User: How does an antibody grip a site where a loop bearing leucine and phenylalanine sits beside strands that mix acidic, polar and oily side chains? The target is a WGR domain-containing protein from Rickettsia.

Target: MAYYWTKDHKYYRLTTQDNLFGTTDLICSWGTLYSNQGNYKVIHCNSQYEIDTHIKRITKIRKARGYILIHTNKA

Starting antibody Fv: VH: QVQLVQSGAEVKKPGASVKVSCKAFGYTFTSNNIHWVRQAPGQGLEWVGWINPNSGRTRYAQKFQGRVTMTRDTSISTAYMELSRLRSDDTAVYYCARFFYTKDKKAKDYWGQGTMVTVSS VL: DIQMTQSPSSVSASVGDRVTIACQASQSIINYLNWYQQRPGKAPQLLIYKASTLESGVPSRFSGSGSGTDFTLTINSLQPEDFATYYCQQTFTQPGTFGGGTKLEIK

Computed backbone of the complex, before any changes:
């Protein structure tokens, strides 16, 4: 699963990583396009409910800040 | 108290199968995956796979795919690992383990005592 | 599969010494690295998760550092009870590969 948003020269990417313990982490990364520098954070989720809740929250924040969803891929 | 109790030592011939049990005490058995990790004598740790006790879903290391089957019986809070077509290099202590993150995202681990499986001619 | 290379394979040290154990992943695992202690005849126990976070009850003389591919476990002021084998494990993806272990012997 992947979400990719942009606003001007900025990007925000959200991907899922199935960790070893059978749960899912959300890996969020952001930065400026054409830059090798960026930031990331990892959100540990213990349930599908937590995954969906964080995705909904992040989507709302990105939209409120004027980001446009460029791509999503549900794996 | 949280505890994982495993079945006793097994001696098998090559080509046989072994089924190791892991009974959970002191917590809701279906809340977290049960992992299986093995250790050959004098050797390091090797991850075998896990089972989700709620759904029965499993994941196996590729090395064991096709030879290992992990099951559970939720009515007795017990997980099982069965390894077939045994070879001498399957001789190891087999551990079950529970790994999880608490609601405040702290890691916890609980291990069974280990089950020695010896495969010899 | 992600390969985990652990060094040294063994170390002999005295009580009070500082010991450093290294673990290297074949690709980036961010901070998805656990350290375990295994005493002879016992199951492993989690010491450190997320590369640097101490498990509850672990003495502060243990520390972990690193991210990406290179990780270090450090034991400051070695105690007799620290005689054990130490393993790293990547927890980023399956299979959850372990390092080969480091046997710590106390002189």

Advisor: In principle, it has to bury the oily groups without leaving polar ones short of partners. Every structure and outcome here comes from a model's prediction of the interface, not from measurement. Numbering runs sequentially along each chain, following no antibody scheme. The starting design is the current lead, and its position on the target is uncertain.

User: Does heavy-chain N33S compromise binding?

Advisor: Yes, it is predicted to. Serine keeps this CDR-H1 position polar but shortens its reach. Neither design docks reliably, so contacts cannot explain the drop.

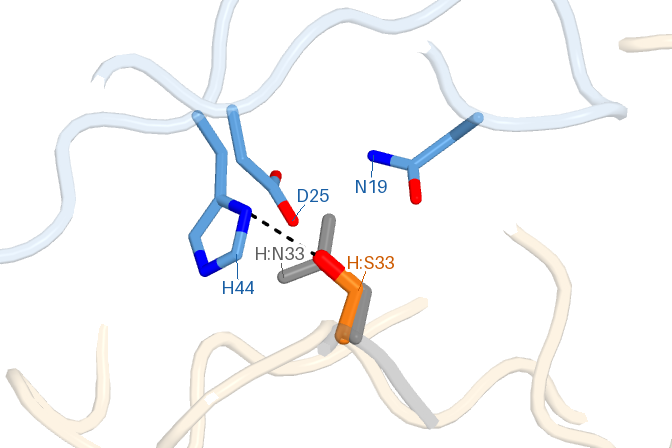
Heavy-chain N33S, with the old binder laid onto the new pose, shows the old side chain in gray, the new in orange and target N19, D25 and H44 in blue. Dashes in these pictures mark polar contacts in a single prediction; the text follows the consensus of the predictions, so the two can differ.

User: Weaker or stronger: the mutant with light-chain T91V?

Advisor: Weaker, by prediction. Valine keeps threonine's shape in CDR-L3 but swaps its hydroxyl for a methyl. The hydroxyl may matter, though no partner can be assigned.

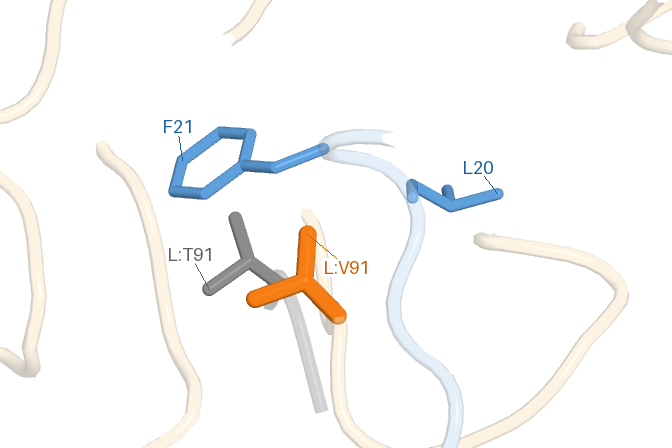
Light-chain T91V is shown with target L20 and F21.

User: Tell me whether light-chain T91I improves affinity.

Advisor: No, predicted affinity drops. Isoleucine also removes the hydroxyl, and adds bulk. Both results suggest that this position prefers some polarity.

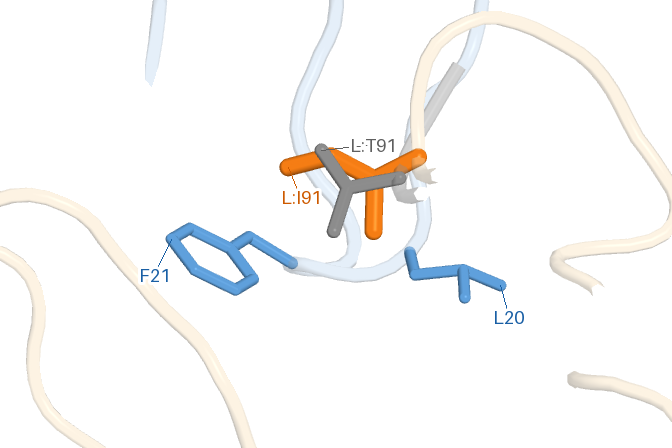
Light-chain T91I appears with target L20 and F21.

User: Do light-chain N34Y and F92T together compromise binding?

Advisor: Yes, modelled binding suffers. CDR-L1 gains an aromatic ring while CDR-L3 loses one, and the two effects cannot be separated.

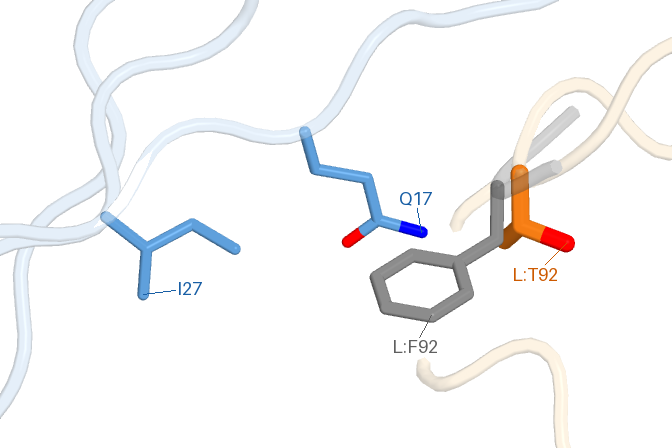
Light-chain F92T is drawn with target Q17 and I27.

User: Weaker or stronger with heavy-chain N33Y?

Advisor: Weaker, in the model. A large ring now joins small serine in falling behind asparagine, hinting that the amide's size or chemistry suits this spot.

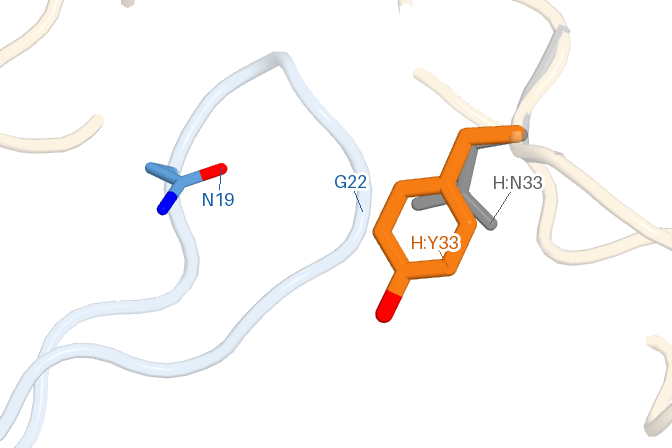
Heavy-chain N33Y is shown with target N19 and G22, the old binder overlaid on the new pose.

User: Does heavy-chain Y101V improve affinity?

Advisor: No, computed affinity falls. CDR-H3 gives up a broad ring and a hydroxyl, which could cost both packing and hydrogen bonding, but the placement is too uncertain to tell.

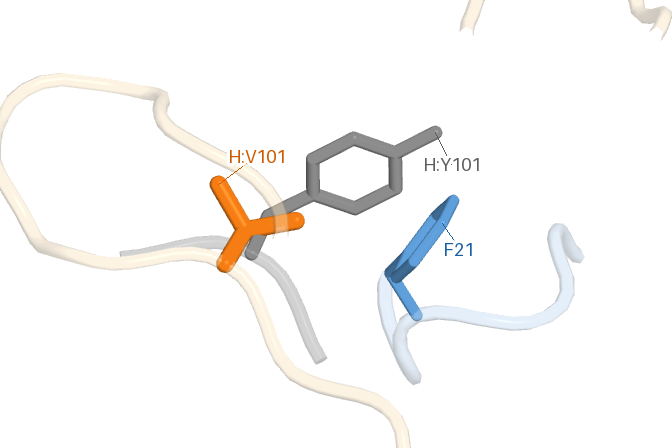
Heavy-chain Y101V appears with target F21, the old binder overlaid on the new pose.

User: Do heavy-chain N33D and R59Q compromise binding?

Advisor: Yes, that is the prediction. Adding an acid to CDR-H1 and removing a base from CDR-H2 both make the antibody more negative. That might suit a site with acidic residues poorly, though no dependable contacts show it.

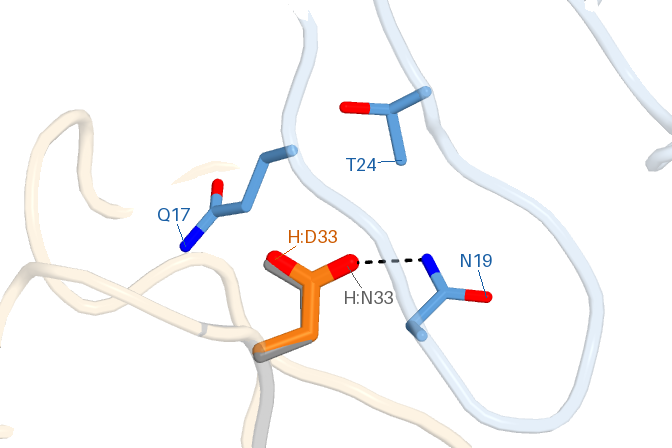
Heavy-chain N33D is drawn with target Q17, N19 and T24, the old binder overlaid on the new pose.

User: Weaker or stronger: the heavy-chain F99M mutant?

Advisor: Neither, as predicted binding is about the same. Flexible methionine keeps this CDR-H3 position hydrophobic, which may be enough. The docking remains unsettled, and the current lead stays.

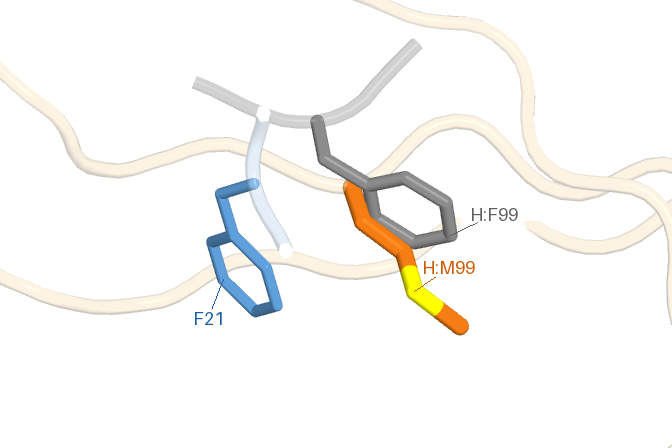
Heavy-chain F99M is shown with target F21.

User: Tell me whether heavy-chain W50V with light-chain T91I improves affinity.

Advisor: No, expected affinity drops. CDR-H2 loses a large ring that can donate a hydrogen bond. Since light-chain T91I is unfavorable alone, the cost of losing the tryptophan is unclear.

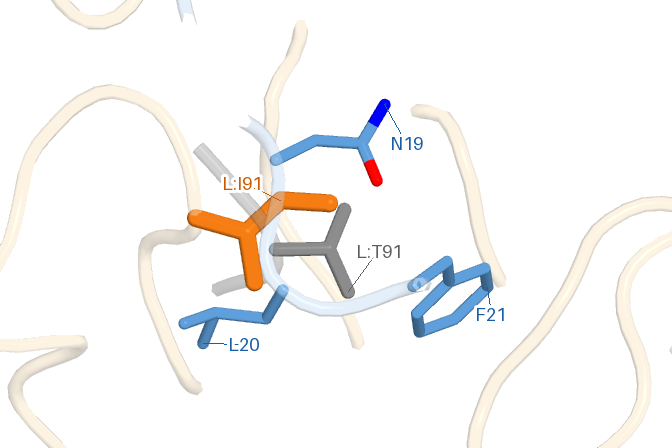
Light-chain T91I appears with target N19, L20 and F21.

User: Does light-chain F92P compromise binding?

Advisor: Yes, in the prediction it does. Proline removes an aromatic surface and constrains the CDR-L3 backbone. Both mutants lacking this phenylalanine fare worse, which fits a useful ring without proving it.

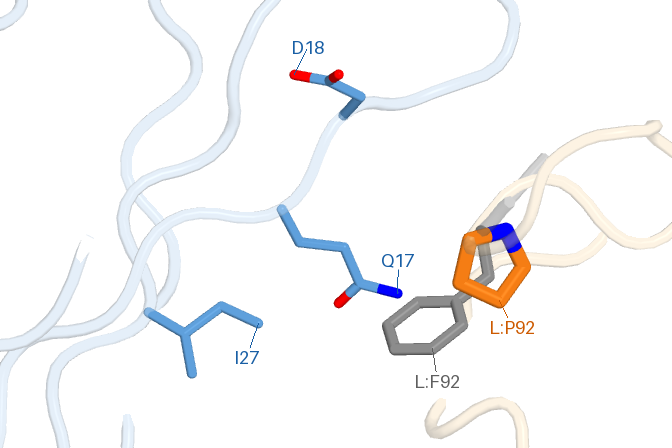
Light-chain F92P is drawn with target Q17, D18 and I27.

User: Weaker or stronger with light-chain N31P?

Advisor: Weaker, as modelled. Proline removes both the side-chain amide and the backbone NH, and may distort CDR-L1. There is no trustworthy pose to check that against.

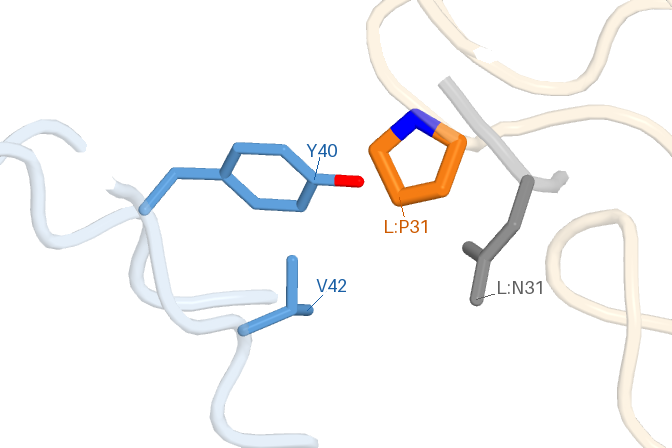
Light-chain N31P is shown with target Y40 and V42.

User: Does light-chain Y32Q improve affinity?

Advisor: Yes, predicted affinity improves greatly, and this mutant becomes the current lead. With tyrosine at this CDR-L1 position the antibody has no settled placement. With glutamine it has one, although the new side chain only grazes target D25, V42 and H44. Such light contact hardly explains the gain. Perhaps the rigid ring obstructs docking, while a slimmer, flexible amide fits beside these partly polar strands.

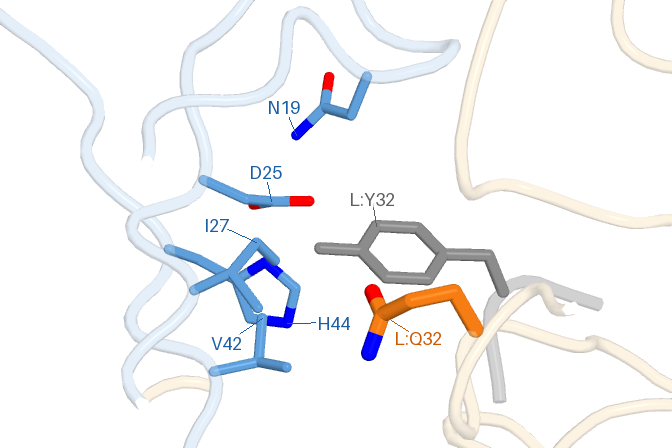
Light-chain Y32Q appears with target N19, D25, I27, V42 and H44.

User: Does light-chain Q94P compromise binding relative to the current lead?

Advisor: Yes, computed binding weakens, so glutamine stays. This CDR-L3 residue hydrogen-bonds to the backbone of target N19 and rests against target L20. Proline touches both but cannot donate that bond.

Elsewhere, the heavy-chain Y101 backbone gains a hydrogen bond to target N46. However, heavy-chain N33 loses its bond to the target F21 backbone, and light-chain N31 and K50 lose their packing against target Y40 and H44, respectively. The glutamine may help align the wider interface.

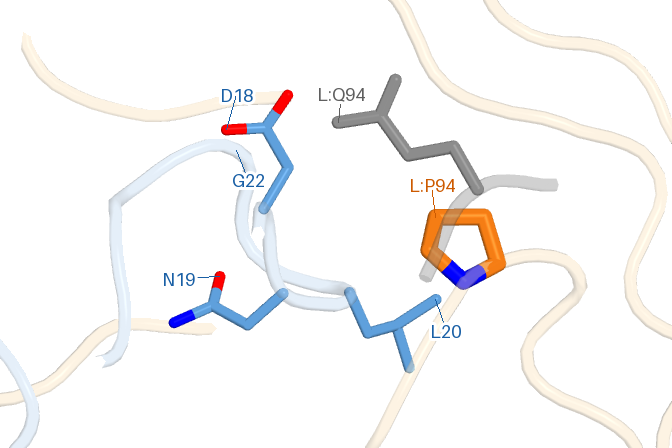
Light-chain Q94P is drawn with target D18, N19, L20 and G22.

User: Weaker or stronger: the light-chain I30L mutant?

Advisor: Stronger, by prediction, and the change joins the current lead. In CDR-L1, isoleucine lies against target I27, Y40 and V42, while leucine keeps only I27 and Y40. Meanwhile, the light-chain N31 backbone and light-chain framework residue S67 gain hydrogen bonds to target Y40. Moving the side chain's branch point plausibly lets these neighbors settle closer while the oily patch stays covered.

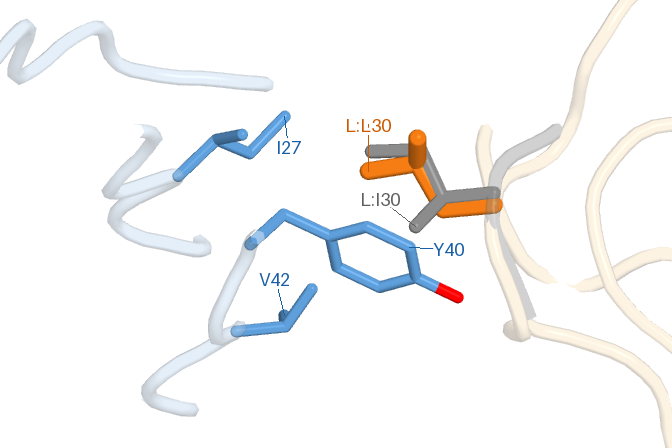
Light-chain I30L is shown with target I27, Y40 and V42.

User: Tell me whether heavy-chain N54Y and F99Q improve affinity.

Advisor: No, predicted affinity drops sharply, and the pair is not kept. In the current lead, heavy-chain N54 in CDR-H2 makes no consistent target contact, while heavy-chain F99 presses against target F21. The mutant no longer docks reliably. A polar amide facing that ring is a plausible cause, but the added tyrosine could also interfere.

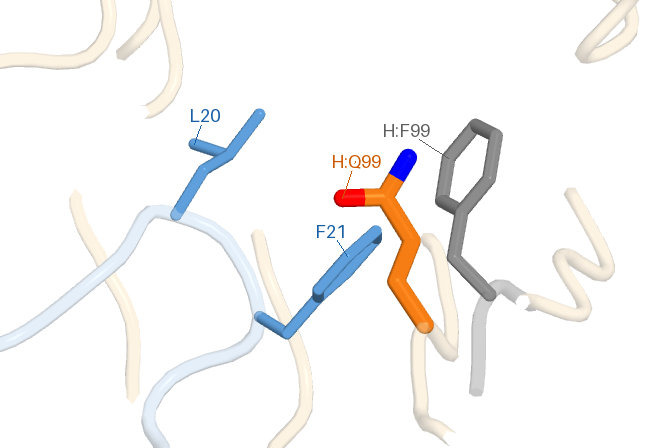
Heavy-chain F99Q appears with target L20 and F21.

User: Does heavy-chain K105S compromise binding?

Advisor: No, its modelled binding roughly matches the current lead, which keeps lysine. That CDR-H3 lysine forms a salt bridge with target E50 and a hydrogen bond to the target H44 backbone, whereas serine makes no lasting contact. Those bonds may only just repay the cost of immobilizing lysine and stripping away its water.

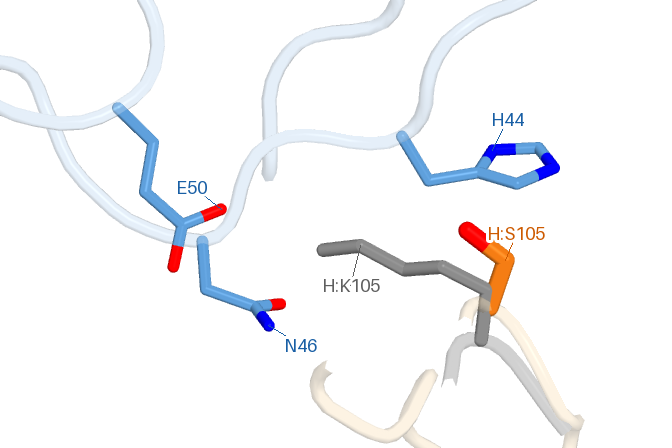
Heavy-chain K105S is drawn with target H44, N46 and E50.

User: Weaker or stronger with heavy-chain F99L and A107L?

Advisor: Stronger, in the model, and both CDR-H3 changes are kept. Heavy-chain L99 retains phenylalanine's contact with target F21. Heavy-chain L107 reaches that same ring, where alanine has no steady contact. Light-chain K50 stops packing against target H44. The leucines may enclose the ring more snugly, but neither can be credited alone.

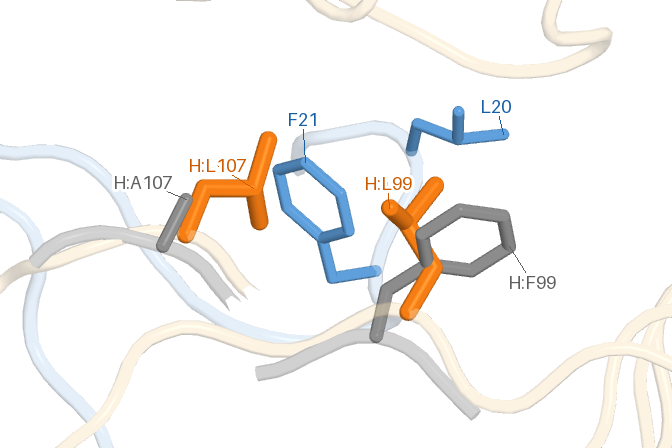
Heavy-chain F99L and A107L are shown with target L20 and F21.

User: Which design ranks highest overall?

Advisor: The one carrying light-chain I30L and Y32Q with heavy-chain F99L and A107L. Its predicted binding is far better than the starting design's, and its interface is modelled with confidence.

Final design: VH: QVQLVQSGAEVKKPGASVKVSCKAFGYTFTSNNIHWVRQAPGQGLEWVGWINPNSGRTRYAQKFQGRVTMTRDTSISTAYMELSRLRSDDTAVYYCARLFYTKDKKLKDYWGQGTMVTVSS VL: DIQMTQSPSSVSASVGDRVTIACQASQSILNQLNWYQQRPGKAPQLLIYKASTLESGVPSRFSGSGSGTDFTLTINSLQPEDFATYYCQQTFTQPGTFGGGTKLEIK

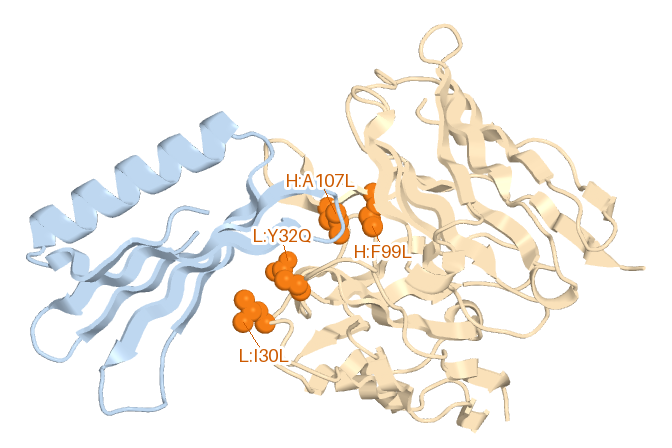
The whole final complex shows the target in pale blue, the binder in pale orange and the side chains that differ from the start as orange spheres.

User: What does this target want from a binder?

Advisor: The predictions favor a hydrophobic enclosure for the target's L20 and F21 loop. Heavy-chain H35 and W47 meet target L20, while heavy-chain L99, Y101 and L107 surround target F21. Light-chain T91 touches both. Polar groups secure the loop's backbone, with hydrogen bonds from heavy-chain N33 and W50, light-chain Q94 and the light-chain T91 backbone.

Along the strands, they favor leucine at light-chain 30 against target I27 and Y40, an aromatic ring at light-chain 92 against target Q17 and I27, and above all glutamine over tyrosine at light-chain 32. Hydrogen bonds link light-chain N31 and S67 to target Y40, light-chain T93 to target Q17, and heavy-chain Y101 to target H44 and N46. The salt bridge from heavy-chain K105 appears dispensable.

They disfavor proline at light-chain 31, 92 or 94, valine or isoleucine at light-chain 91, and the tested replacements for heavy-chain N33 and Y101. Heavy-chain 99 seems best kept hydrophobic, though the evidence against a polar residue there comes from a paired change.